A protein surface that mixes charged side chains with small nonpolar patches poses a double problem for a binder. The binder must displace water from the patches while leaving every polar group it covers with either a partner or a route to solvent. The site considered here, on 2,4-dihydroxyhept-2-ene-1,7-dioic acid aldolase from Vibrio, was such a surface, made mostly of helices with loops at its edges. All the structures and outcomes that follow were computed, and none came from an assay.

Target sequence: MGPFATETIIQSEHASKYLTVLCRHFARKVDAKWNETSGTVYFPVGVTTMTVSDEANLLTIQCVSDTKQQLEHQKLIISEHIDTYSRRETIEVCWSND

Starting minibinder, 80 residues: QNLAEYTADEVLALGRELLDEVKAAKSFEEMSALRKEHMRVENIADRELPREVFEAIEPEMEDLAGQILDAISDFLVANQ

This is the structural model for those sequences.
């Protein structure tokens, strides 16, 4: 019974950069709005919101979807992009609904 | 193939072939294997090529990575 939601929190000194890079990339194909500390991306499979705490070096990513399958696909989209952009760091994306 | 060393052209060819394979994938199992191969190719480019060689192809690698990521996302959206 939806909506279904999950969250991941990433600690990195590059948190603000990841928000910008992710949102800029997604904006090529879907509606996305962002600034230095927050962003929202509207996928066909759901909505992703991102917030940065510069003080704590944290990027919080929250996903919401109408179905469990859509949520799992949204998580994979986000995880794959983070894995690609952060390959020079050791970052493990852990989702709250895992 | 741990005896093989990669050239810049070989790394770019791996990326281009991977893009074709991701676009042709029909199952989540294939896609899972291709996502792992994507990370392997990125690691070869970033960690096994001399820095000057990687820097020379980095814009092309970034463009390929973006196309591969788009194709993976398209698959996930289409197969929800």

The binder met the site with its second and third helices. These lay across the target helix running from Q69 to Y85, between the basic target residues R28 and K29 on one side and R87 and R88 on the other. In each round a script made one substitution in the parent, meaning the best design so far, and the variant was compared with that parent.

The first round made M39->N in the binder's second helix, where methionine packed against target D83, T84 and R87. The variant was predicted to be far less able to bind, and no reliable pose emerged. Asparagine is shorter and more polar than methionine, and among this parent's side chains the exchange may have left too little nonpolar contact at that end of the interface.

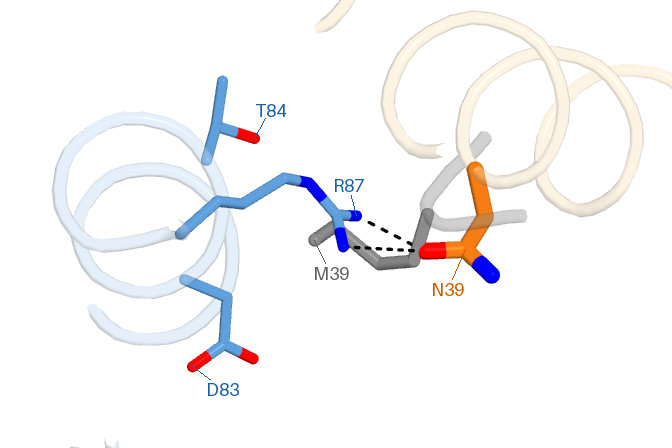
M39->N beside target D83, T84 and R87, with the old side chain in gray, the new one in orange and the target's residues in blue. Dashes in these pictures mark polar contacts in a single prediction; the discussion ignores those that don't recur across predictions.

L76->Q altered a third-helix leucine that rested on target H73, L76 and I77 and hydrogen-bonded to H73 through its backbone. Predicted affinity fell sharply, and the binder could not be placed with confidence. Glutamine keeps the same backbone, so the likely cause was the side chain, a flexible amide that would fit this largely nonpolar patch less snugly than a branched hydrocarbon.

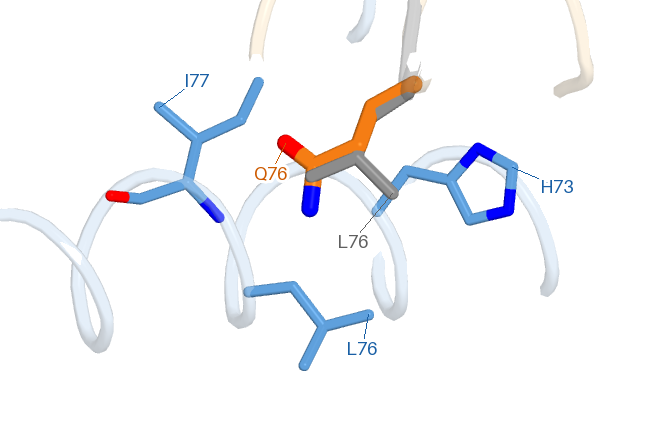
L76->Q laid onto the earlier design's pose, with target H73, L76 and I77.

Also in the third helix, L69->W replaced a leucine nestled among target E80, H81, T84 and Y85. The variant was expected to lose much of its affinity, and its position on the target was uncertain. Tryptophan is hydrophobic too, but its broad, rigid ring was probably more than this enclosed space could hold.

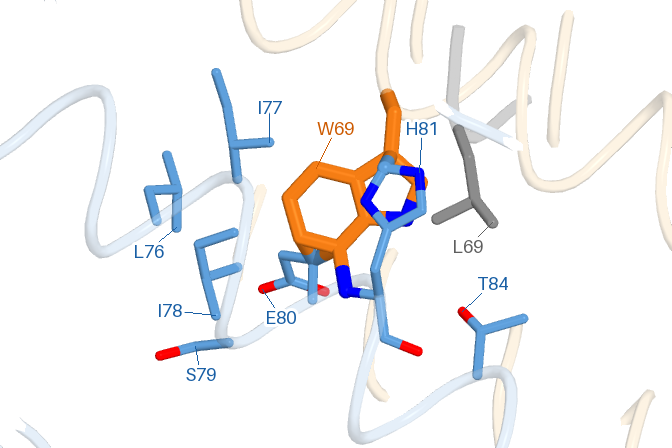
L69->W with the target stretch from L76 to H81, and T84.

L69->N put a smaller, polar residue in place of the same leucine and its packing on target E80, H81, T84 and Y85. In the model this looked like a long step backward, again without a trustworthy pose. Taken with the tryptophan, it suggested that the recess selected for both size and nonpolar character.

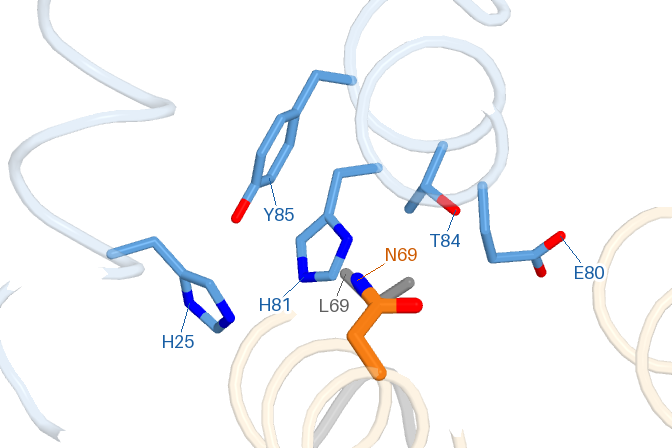
L69->N laid onto the earlier design's pose, with target H25, E80, H81, T84 and Y85.

A65->D changed a third-helix alanine that only grazed target T84. Modelling suggested much poorer binding and yielded no convincing complex. So slight a contact could hardly explain the loss, but a small residue can matter for the room it leaves. Aspartate may have crowded the target or been stripped of water without gaining a partner.

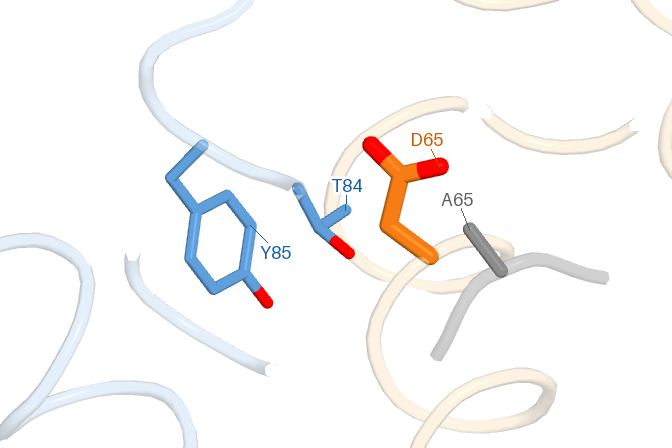
A65->D near target T84 and Y85.

Near the end of the third helix, N79->L replaced an asparagine whose contact was a backbone hydrogen bond to target Q69. This was predicted to leave the binder much less able to bind, with no well-defined placement. Leucine could in principle make the same backbone bond, so the contacts did not explain the result.

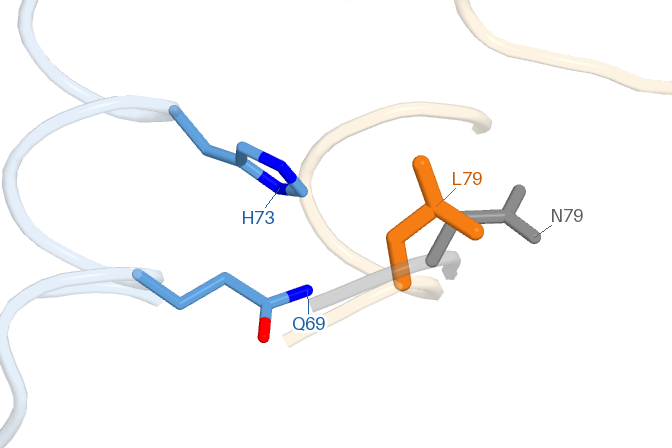
N79->L laid onto the earlier design's pose, with target Q69 and H73.

S73->E enlarged a third-helix serine that sat against target I77. Computed affinity was greatly diminished relative to the parent, and no dependable pose was found. A long, charged side chain facing isoleucine would plausibly pay twice, in crowding and in lost hydration.

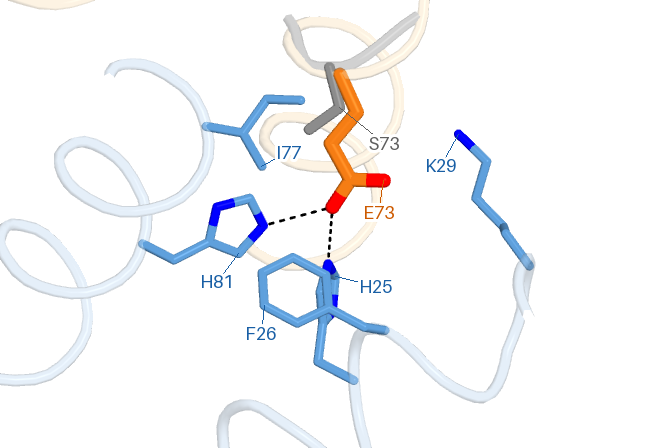
S73->E among target H25, F26, K29, I77 and H81.

In the second helix, E42->L replaced a glutamate that formed a salt bridge with target R87. The variant was predicted to gain a great deal of affinity and became the parent. Leucine packed on target T84 and R87, while binder M39 gave up its own contact with T84. An exposed salt bridge often earns little, because both partners are already well hydrated. Covering the threonine methyl group and the hydrocarbon stem of the arginine was probably worth more.

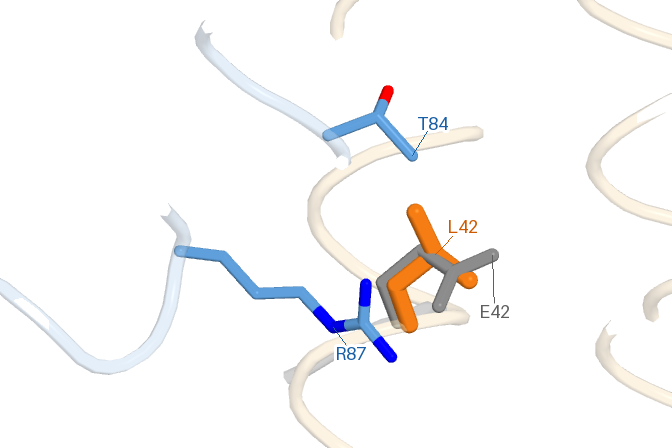
E42->L beside target T84 and R87.

Working from this parent, L76->R returned to the leucine that lay on target H73, L76 and I77. It looked like a severe setback for predicted binding. Arginine still touched target L76 and formed a salt bridge with target E80, and binder N43 gained a hydrogen bond to target R87. However, position 76 lost H73 and I77, and binder F28, I72 and S73 came away from target H73, E80 and I77, respectively. The new polar contacts apparently could not repay the disrupted packing.

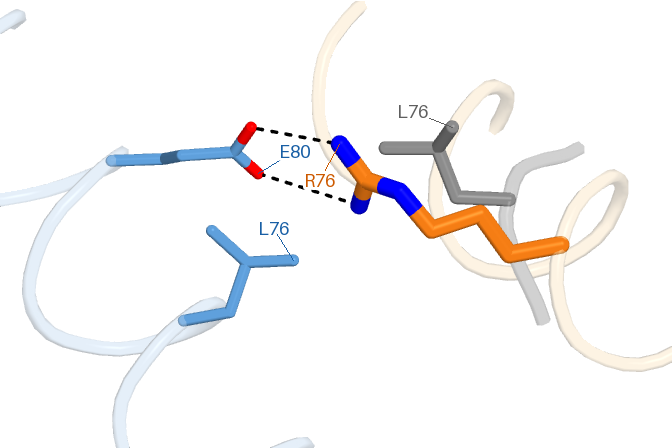
L76->R with target L76 and E80, the old binder laid onto the new pose.

D70->R reversed the charge of a third-helix aspartate that hydrogen-bonded to target H25, formed a salt bridge with R28 and packed on K29. The calculation pointed to far poorer binding and gave no credible arrangement of the two chains. Arginine would bring bulk and positive charge to an already basic patch, probably turning attraction into repulsion.

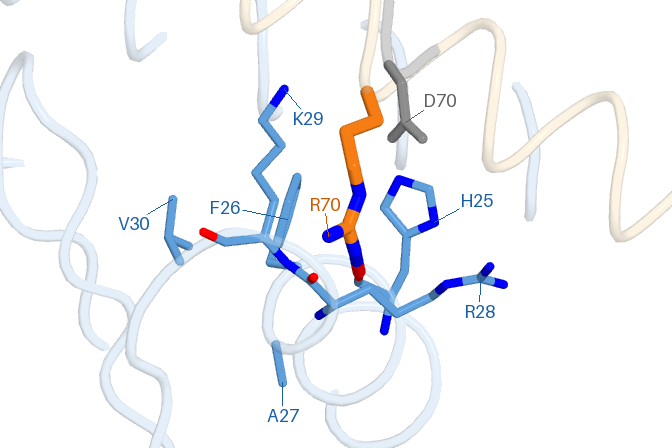
D70->R beside the target segment from H25 to V30, including R28 and K29.

F54->Y added a hydroxyl to a third-helix phenylalanine that merely brushed target R88. The binder was predicted to be about as able to bind as before, and the parent stood. Tyrosine hydrogen-bonded to R88, while binder M39 lost its packing on target R87. At the rim of an interface, a new hydrogen bond may do little more than replace one made with water.

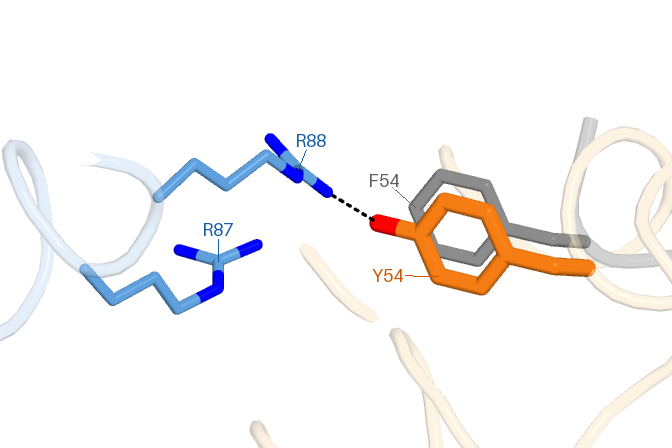
F54->Y near target R87 and R88.

F28->E replaced a second-helix phenylalanine that packed on target H73. Computed affinity stayed at about the parent's level, and the substitution was not kept. Glutamate hydrogen-bonded to the same histidine, and binder M39 again slipped off target R87. Histidine can partner either a ring or a carboxylate, so one modest interaction may have stood in for another.

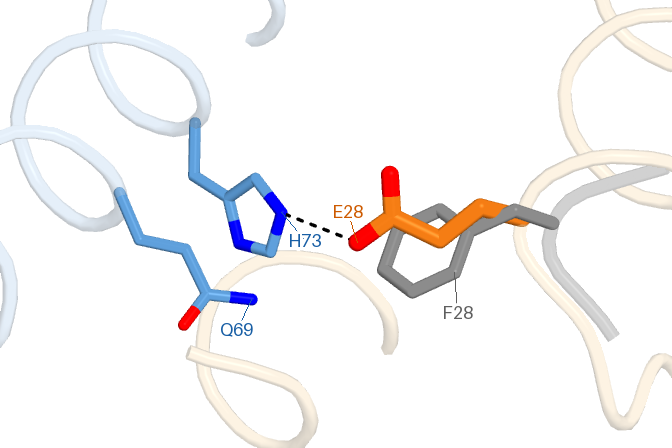
F28->E near target Q69 and H73.

N79->H revisited the asparagine whose backbone bonded to target Q69. The variant was expected to keep the parent's affinity and was set aside. The backbone bond persisted, and the histidine side chain added no contact. Its tolerance, against the loss with leucine, might reflect a preference for polar residues at this helix end, although the two were tried in different parents.

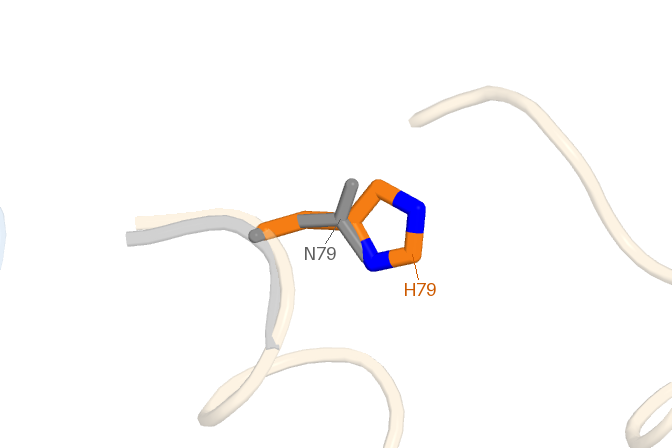
N79->H, with no target residue close enough to be drawn.

F54->H placed a smaller, more polar ring where phenylalanine skimmed target R88. In prediction the exchange was a wash, and the parent was unchanged. Histidine made equally scant contact with R88. Together with tyrosine, it implied that the choice of ring mattered little at this peripheral position.

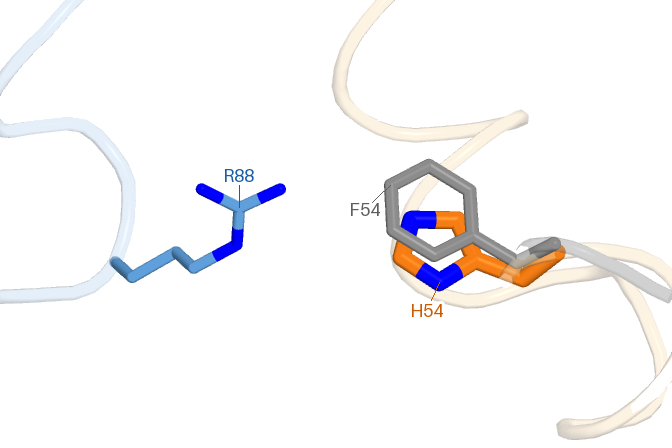
F54->H near target R88.

L76->M offered another nonpolar residue in place of the leucine packed on target H73, L76 and I77. Modelling indicated much weaker binding, with no pose that could be trusted. Hydrophobicity alone therefore seemed insufficient. Glutamine, arginine and methionine are all longer and more flexible than leucine, whose compact, forked shape was probably what this patch recognized.

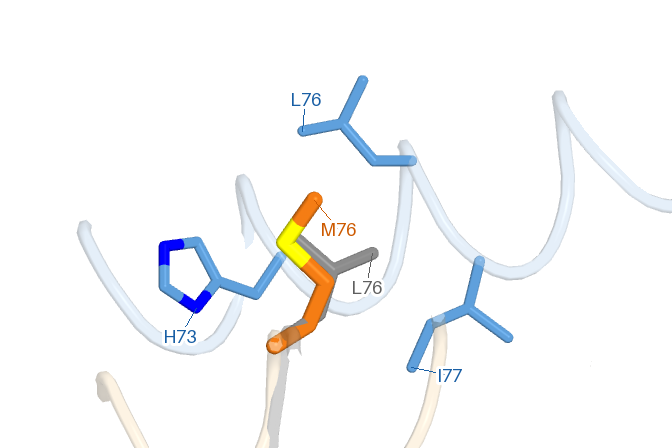
L76->M laid onto the earlier design's pose, with target H73, L76 and I77.

M39->N was then made in the parent carrying L42, where methionine packed on target D83 and R87 but no longer on T84. The variant was predicted to be better able to bind and became the new parent. Asparagine hydrogen-bonded to the backbone of target D83. Further along the helix, binder S32 gained a hydrogen bond to target E80, and binder F28 moved from target H73 onto L76 and E80, while binder I72 lost contact with E80.

The same substitution had been heavily penalized in the first round, and the two parents differed only at position 42. Once leucine supplied nonpolar contact there, methionine was presumably dispensable, freeing position 39 for a polar role. The accompanying shifts meant that the gain could not be assigned to the asparagine's hydrogen bond alone.

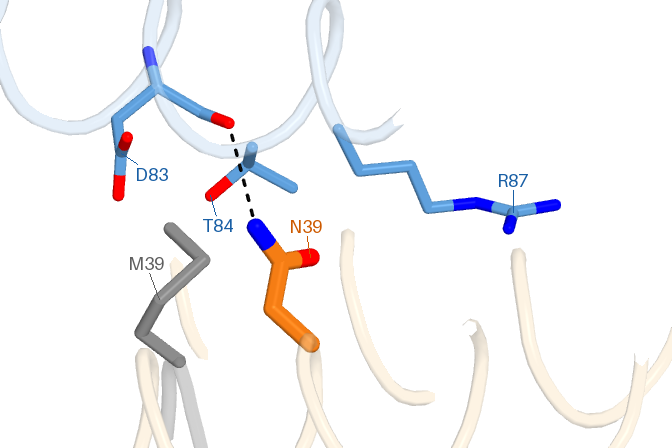
M39->N with target D83, T84 and R87.

With L42 and N39 both in place, E58->L replaced a third-helix glutamate that formed salt bridges with target R87 and R88. Predicted affinity was essentially retained, and the parent stayed. Leucine barely reached R87, and binder E62 also lost its salt bridge to that arginine. These ion pairs evidently added little net stability, perhaps because they lay open to water.

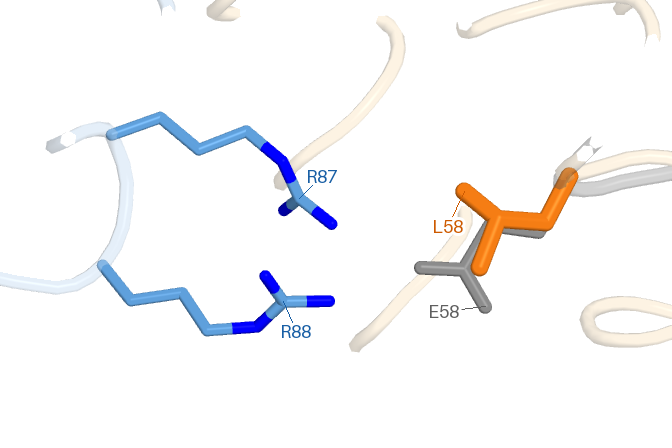
E58->L near target R87 and R88.

E58->Q removed the charge but kept the shape of the glutamate paired with target R87 and R88. This variant too was expected to hold about the parent's affinity, and it was not adopted. Glutamine made only glancing contact with the arginines, and the bridge from binder E62 to R87 again disappeared. Position 58 thus appeared not to need a charge.

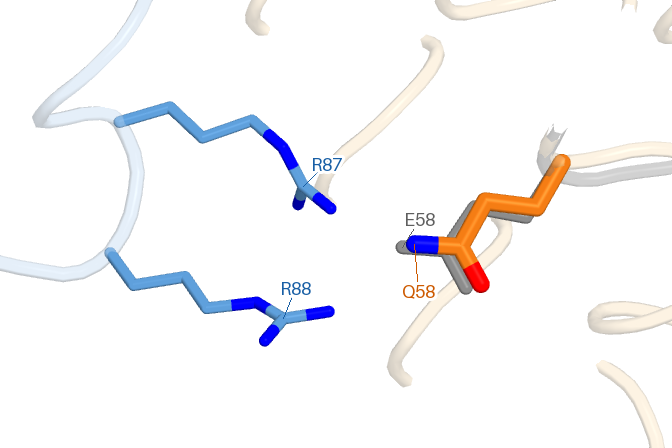
E58->Q near target R87 and R88.

N39->Q lengthened, by one methylene group, the asparagine that bonded to the backbone of target D83. The modelled result looked like an even trade, so asparagine remained. Glutamine kept that bond and packed on target R87, while binder N43 lost its packing on R87 and its hydrogen bond to that residue's backbone. Either amide could evidently reach D83, and the changes around R87 may have cancelled.

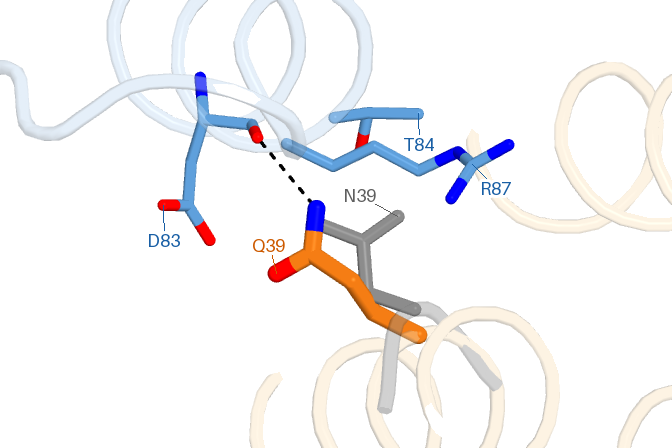
N39->Q with target D83, T84 and R87.

The best design overall was E42->L + M39->N. It was predicted to bind far better than the starting design, and its interface was modelled with confidence.

Final sequence: QNLAEYTADEVLALGRELLDEVKAAKSFEEMSALRKEHNRVLNIADRELPREVFEAIEPEMEDLAGQILDAISDFLVANQ

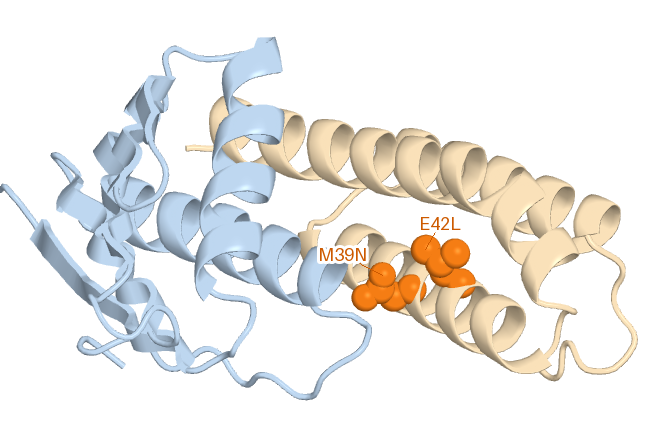
The whole final complex, with the target in pale blue, the binder in pale orange and the side chains that differ from the start as orange spheres.

For this target, the predictions favored a closely fitted nonpolar core on the binder's third helix. Leucine was preferred at position 69, among target E80, H81, T84 and Y85, and at position 76, against target H73, L76 and I77. Bulkier, more polar or more flexible replacements were all costly. The small binder residues A65 and S73 were best not exchanged for acids, and binder D70, facing target H25 and R28, was best not made positive.

On the second helix, the predictions favored leucine over glutamate at position 42, against the stem of target R87. With that leucine present, and not in the parent lacking it, they favored an amide at position 39 bonded to the backbone of target D83. Binder R35, paired with target E80 and D83, and binder D46, paired with target R87 and R88, also belonged to the final interface but were never varied.

The edges were more permissive. Position 54 accepted other rings, position 58 did without its charge, position 28 took glutamate in the parent where it was tried, and position 79 tolerated histidine, though leucine there was best avoided. Above all, the predictions argued against giving up well-fitted packing for an additional salt bridge or hydrogen bond.